Fitting a helical minibinder to a Listeria XRE family regulator

The binding site on this XRE family transcriptional regulator from Listeria posed a mixed chemical problem. Hydrophobic side chains lay beside exposed backbone groups and several lysines, so a binder had to cover a greasy surface while accommodating its polar, charged surroundings.

Target sequence: MYVDINGLKKKISEKNKSINNVADYLGIDRSTFYRKLQNGGLTFTIREVHKIVDGIPLSKKEATEIFLCKKSLKCDKQKLVKN

The starting binder had 76 residues and met the site with two helices: SDNMSPAEVRKMIRQVKERIREFARMIRENKRLLRRLLRQGGARARRRIRRTRRNIRIAKNMRGVAYYFLRLPEAS

Predicted starting complex, target first:
């Protein structure tokens, strides 16, 4: 189970936005947003996901591919901690 | 503008529903494991308990995200 963090960062950059711009838009600290990205994006709340989809923006297809990523080379680095 | 065909919309909906089922399985499996670990106790179990609780929280959150995507207006 993975979020495609690199795909998300790429879309942010393609839309001429920064990590800081997105954090402000979400209403969270830059450090909190950066930490969520570094930890694999699995802690984004539903409200945060909604705001990201609307604010960048992401298409429905792009949002599904990023936030509900099942498999990719990029996703493999951000898997859940195994027991 | 999002120009998905009806077939692409149906495929996306199927994929989101499959992800919901996967998250539900993960929640059940990790809850079962958590119960076993709580019976065991000890220092080694404490780290695994924290990790298992984290996995449950994450799977629940991502299930909620998936339900949100089912409600997105794209064809319905």
């Amino acid at each position: 189970m993975y979020v495609d963090i690199n795909g998300l960062k790429k879309k942010i950059s393609e839309k001429n936005k920064s990590i800081n711009n997105v954090a402000d838009y979400l209403g969270i600290d830059r450090s909190t947003f950066y930490r969520k990205l570094q930890n694999g994006g699995l802690t984004f709340t539903i409200r945060e996901v909604h705001k990201i989809v609307d604010g960048i923006p992401l298409s429905k297809k792009e949002a599904t591919e990023i936030f509900l990523c099942k498999k990719s080379l990029k996703c493999d680095k951000q898997k859940l901690v195994k027991n | 503008s999002d120009n998905m065909s009806p077939a692409e919309v149906r495929k996306m909906i199927r994929q989101v529903k499959e992800r919901i089922r996967e998250f539900a399985r993960m929640i059940r499996e990790n809850k079962r494991l958590l119960r076993r670990l709580l019976r065991q106790g000890g220092a080694r179990a404490r780290r695994r308990i924290r990790r298992t609780r984290r996995n449950i929280r994450i799977a629940k959150n991502m299930r909620g995200v998936a339900y949100y995507f089912l409600r997105l207006p794209e064809a319905s």

All structures and binding outcomes here were computed predictions, and none was measured experimentally. Each variant was compared with the current lead, initially the starting binder.

1. The first change was V to I at position 65, in the binder's second helix, where valine touched target I46 and V49. With isoleucine in place, the binder was predicted to outbind the starting design and became the current lead. Its partners stayed the same, so the extra carbon probably filled the space beside them more fully.

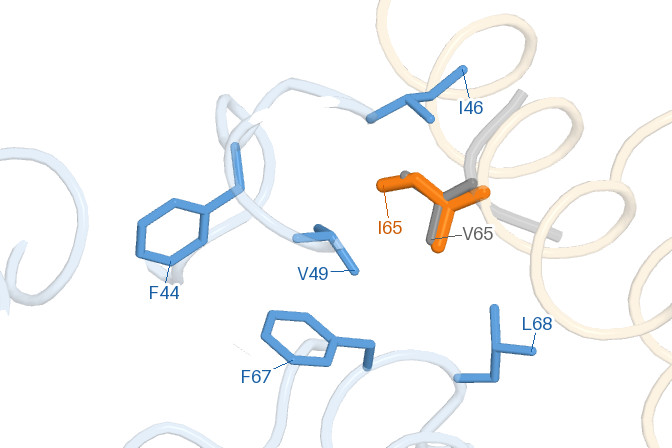
V to I at position 65 near target I46 and V49, with the old side chain gray, the new one orange and target residues blue. Dashes in these pictures mark polar contacts in a single prediction; some don't hold up in repeat predictions, and the text doesn't count them.

2. Changing L to A at position 72 shortened a second-helix residue that lay against target K60 and made a backbone hydrogen bond to it. This variant engaged the target about as strongly as the lead in the prediction, and leucine stayed. Alanine lost the packing but kept the hydrogen bond, suggesting that the larger side chain added little.

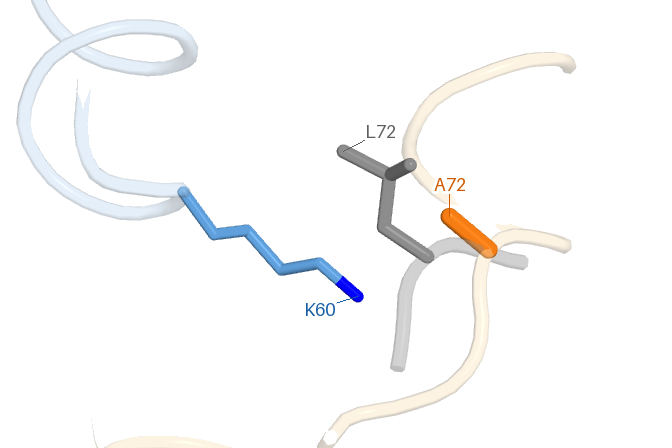
L to A at position 72, beside target K60.

3. The change D to L at position 2 replaced a loop aspartate that touched target S59. It seemed not to matter for predicted binding and was dropped. Leucine found no lasting partner, so the original contact was probably dispensable.

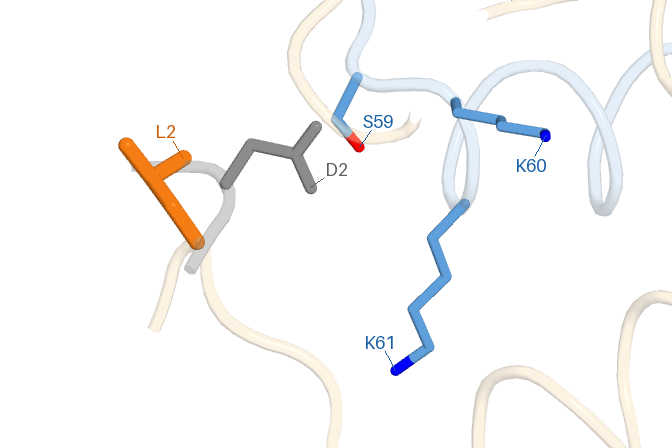
D to L at position 2, with target S59, K60 and K61.

4. In the second helix, Y to N at position 68 removed a ring that contacted target I46 and H50 and hydrogen-bonded to the latter. Binding was expected to remain about the same, and tyrosine was retained. Asparagine reached only I46, implying that the histidine interaction was not essential.

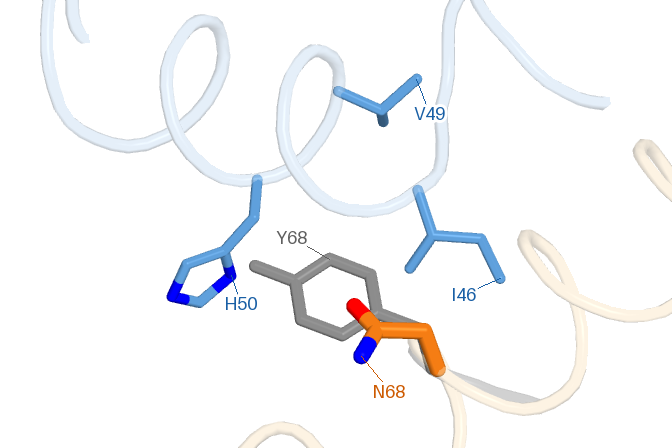
Y to N at position 68, with target I46, V49 and H50.

5. Next came M to W at position 62, where the second-helix methionine grazed target V3, L42, F67 and L68. With tryptophan, the modelled binder appeared to match the lead, which stood. The ring nestled against target V3, L42 and F67 and hydrogen-bonded to the L42 backbone. Binder I58 and Y68 lost contacts, perhaps cancelling those gains.

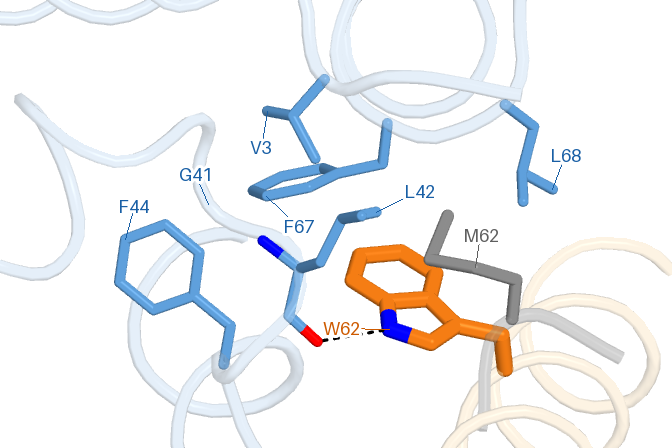
M to W at position 62, among target V3, L42, F67 and L68.

6. In the first helix, E to R at position 22 reversed a charge that formed a salt bridge with target K70. The variant was predicted to engage the target less strongly than the lead and was discarded. Arginine had no stable partner, and its positive charge was plausibly unwelcome near this lysine-rich loop.

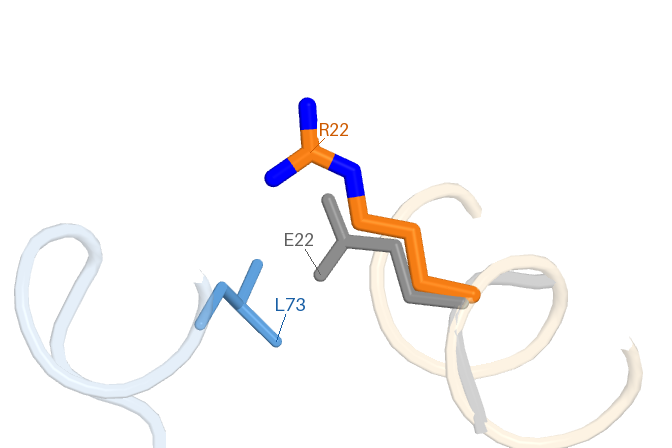
E to R at position 22 near target L73, with the old binder overlaid on the new pose.

7. The change V to I at position 9 enlarged a first-helix residue with no consistent target contact. The computed result was essentially unchanged binding, so valine remained. Isoleucine likewise stayed clear of the target, which probably explained the indifference.

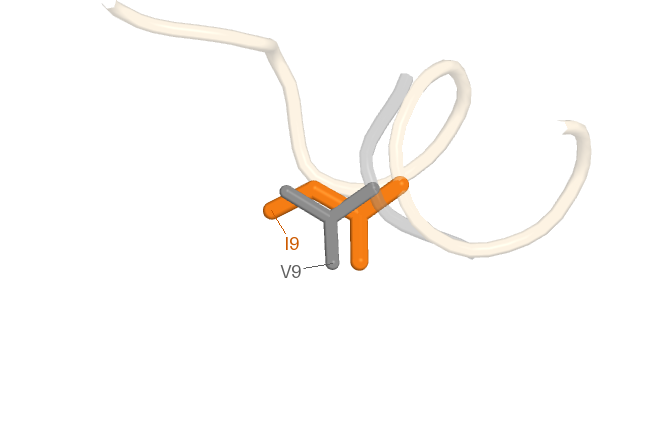
V to I at position 9, with no target residue close enough to draw.

8. Changing A to L at position 66 added bulk where the second helix met target L68. This seemed to hurt predicted binding, and alanine was kept. Leucine still touched L68, but binder V16 and F69 lost that partner, and binder R19 stopped packing against target K70. The larger side chain may have wedged the surfaces apart.

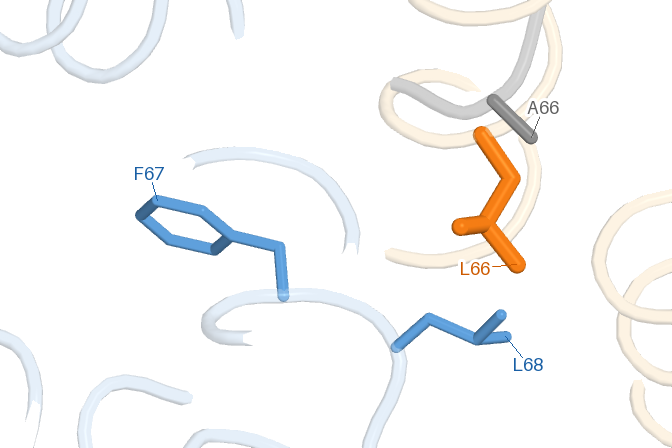
A to L at position 66, against target F67 and L68.

9. Near the end of the second helix, P to L at position 73 replaced a proline that brushed target K60. The change was expected to strengthen binding and joined I65 in the current lead. Leucine only skimmed target K60 and T64. Elsewhere, binder D2 and S76 gained target K60 and binder F69 gained target V53, while binder M12 and Y68 lost contacts. Proline cannot donate a backbone hydrogen bond, so replacing it may have steadied the helix and adjusted its seating.

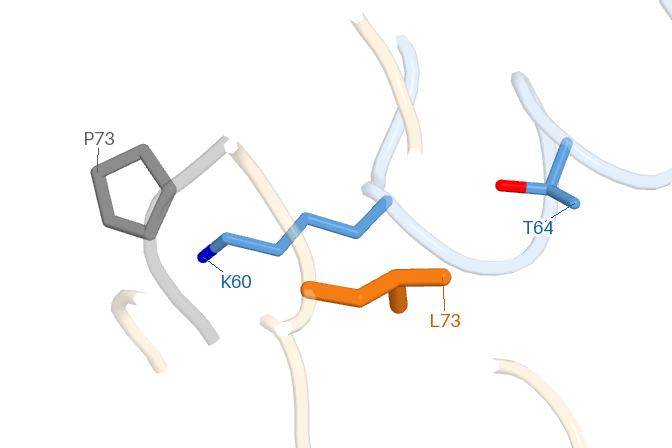
P to L at position 73 near target K60 and T64, with the old binder overlaid on the new pose.

10. The change R to A at position 19 trimmed a first-helix arginine that touched target M1 and K70 and hydrogen-bonded to the target's L68 backbone. With alanine, the binder was predicted to match the lead, and arginine stayed. Alanine merely grazed M1, and the salt bridge from binder E22 to target K70 disappeared. The contacts did not explain why these losses were tolerated.

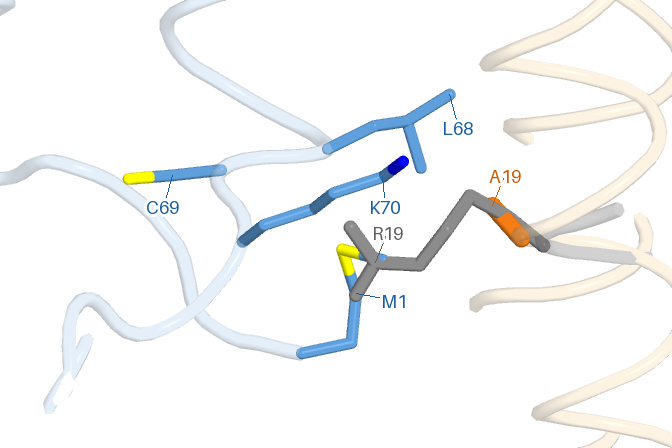
R to A at position 19, with target M1, L68, C69 and K70.

11. The change V to I at position 9 recurred on the newer lead, where valine still lacked a regular target partner. The variant engaged the modelled target about as strongly as that lead and was set aside. Isoleucine again made no lasting contact, while binder E22 and S76 lost their target lysine partners without evident cost.

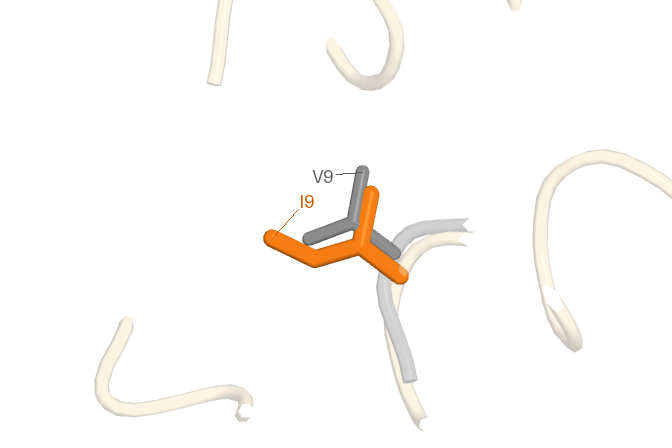
V to I at position 9, with no target residue within drawing range.

12. In the second helix, I to A at position 58 shrank a side chain resting on target L42. This seemed immaterial to predicted binding and was not carried forward. Alanine still reached L42, and binder M26, L33 and R51 gained contacts with target L80, N83 and V81, respectively, possibly compensating for the lost bulk.

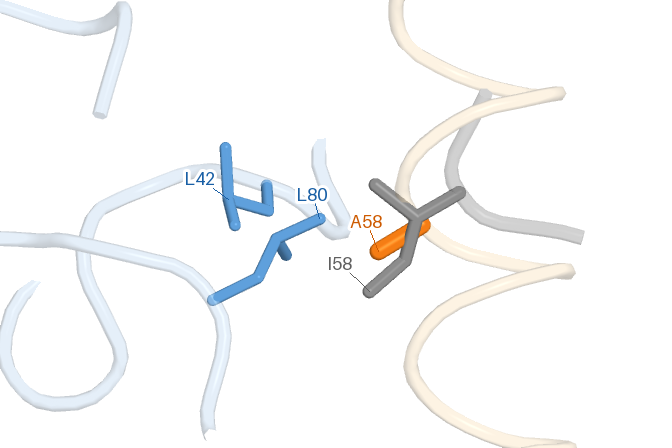
I to A at position 58, near target L42 and L80.

13. Changing M to Y at position 4 put a ring in the loop where methionine touched target K61. The change was expected to weaken binding, so methionine remained. Tyrosine kept K61 and hydrogen-bonded to target S59, but binder D2 lost its own bond to S59, and binder M12 and Y68 lost packing. Despite some gains elsewhere, the ring may have disturbed more than it added.

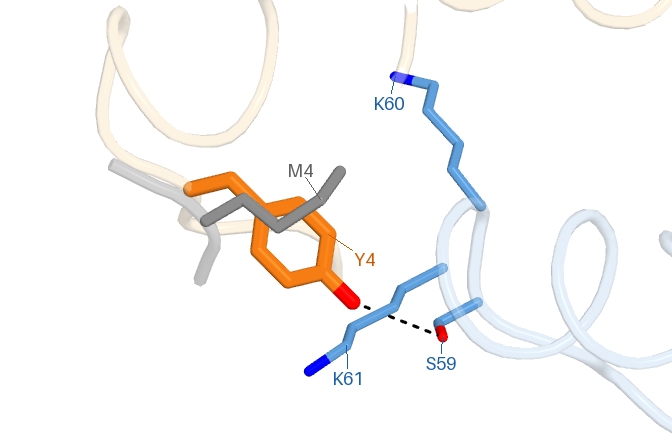
M to Y at position 4, with target S59, K60 and K61.

14. The change R to N at position 19 put a short amide in place of the arginine contacting target M1, K70 and the L68 backbone. With asparagine, computed binding appeared level with the lead, which was retained. Only M1 remained a partner, and binder E22 again lost its salt bridge. Together with the alanine variant, this suggested that arginine offered little net benefit.

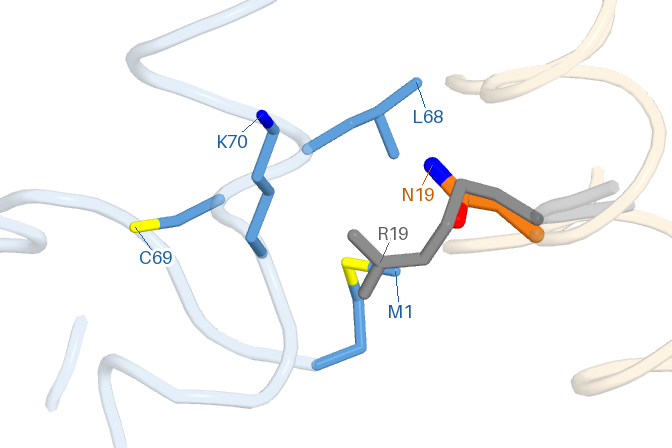
R to N at position 19, with target M1, L68, C69 and K70.

15. Next, N to F at position 61 replaced a second-helix amide hydrogen-bonded to the backbone of target F44. This variant was predicted to hold the target less strongly than the lead and was rejected. Phenylalanine spread across target L42, F44, T45, I46 and V49, but the hydrogen bond vanished, and binder Y68 and F69 lost V49. Broader packing apparently could not repay those losses.

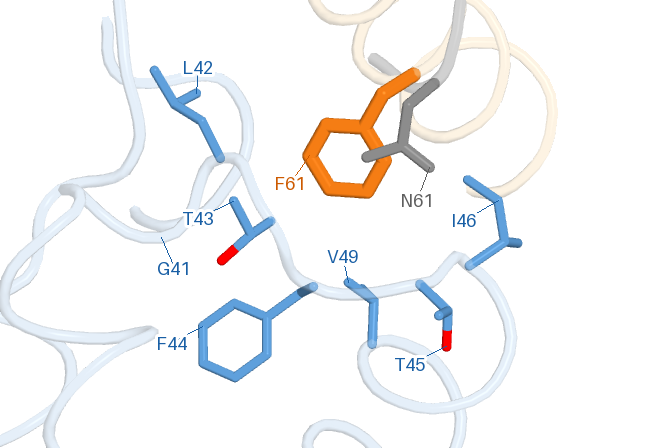
N to F at position 61, with target L42, F44, T45, I46 and V49.

16. The change I to K at position 65 introduced a charge where isoleucine lay against target I46 and V49. It seemed to harm modelled binding, and isoleucine stayed. Lysine kept both partners and hydrogen-bonded to the target's F44 backbone, while binder F69 lost target V53. That bond probably did not offset the cost of stripping water from a charge in hydrophobic surroundings.

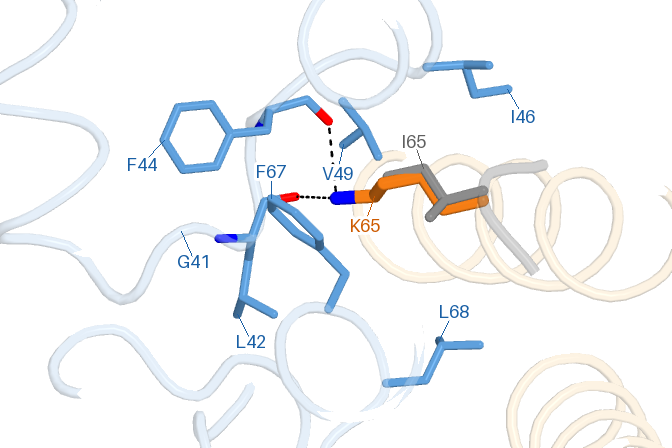
I to K at position 65, with target F44, I46 and V49.

17. Changing F to L at position 69 reduced a second-helix side chain that contacted target V49, V53, A63, F67 and L68. The prediction was for stronger binding, and this variant became the current lead. Leucine retained only A63 and L68, and binder E22 lost its bridge to target K70, so the contacts did not explain the gain. A smaller hydrophobic group may have fitted with less strain.

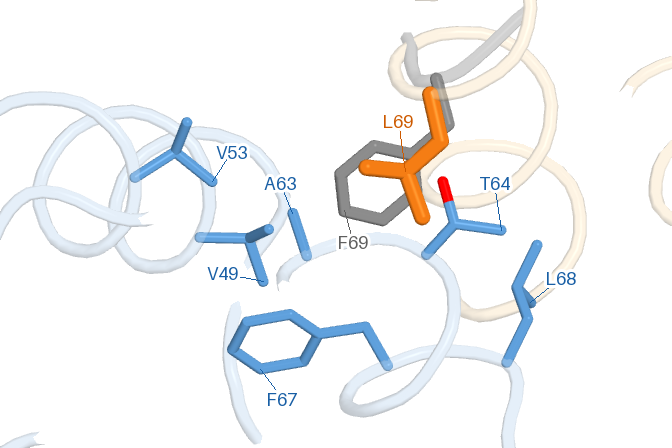
F to L at position 69, among target V49, V53, A63, F67 and L68.

18. The change R to S at position 54 removed a second-helix charge that lightly touched target V81. With serine in place, the binder was predicted to equal the lead, and arginine was kept. Serine made no persistent contact, consistent with a peripheral position.

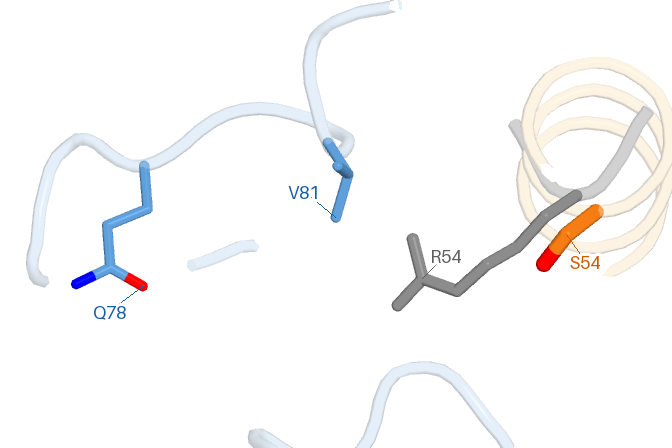
R to S at position 54, near target Q78 and V81.

The best design combined V to I at position 65, P to L at position 73 and F to L at position 69. It was predicted to bind far better than the starting binder, with a confidently modelled interface.

Final sequence: SDNMSPAEVRKMIRQVKERIREFARMIRENKRLLRRLLRQGGARARRRIRRTRRNIRIAKNMRGIAYYLLRLLEAS

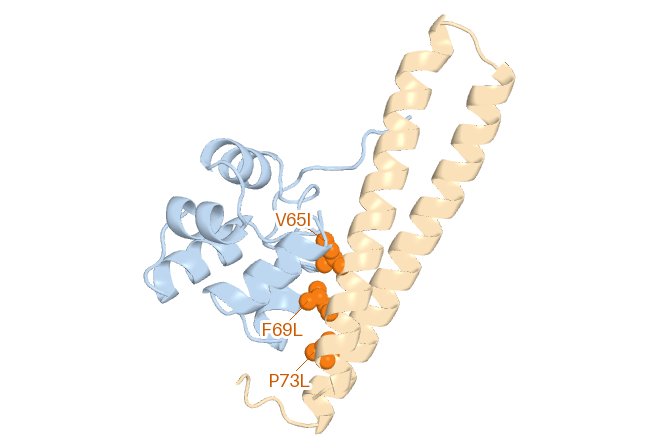
The final complex, with the target pale blue, the binder pale orange and the changed side chains as orange spheres.

For this target, the predictions favored a closely fitted hydrophobic center on the binder's second helix: isoleucine at 65 against target I46 and V49, a small alanine at 66 against target L68, and leucine at 69 against target A63 and L68. Leucine was also preferred to proline at 73. Binder V16 and F23 helped cover target L68, although neither was varied.

Around that center, the predictions favored keeping binder N61 for hydrogen bonds to the target's L42 and F44 backbone, an acidic E22 near target K70 and K71, and a flexible M4 beside target K61. Binder positions 2, 9, 19, 54, 58, 62, 68 and 72 tolerated the replacements tried. The changes to avoid, by these predictions, were added bulk at 66, aromatic rings at 4 or 61, and positive charge at 22 or 65.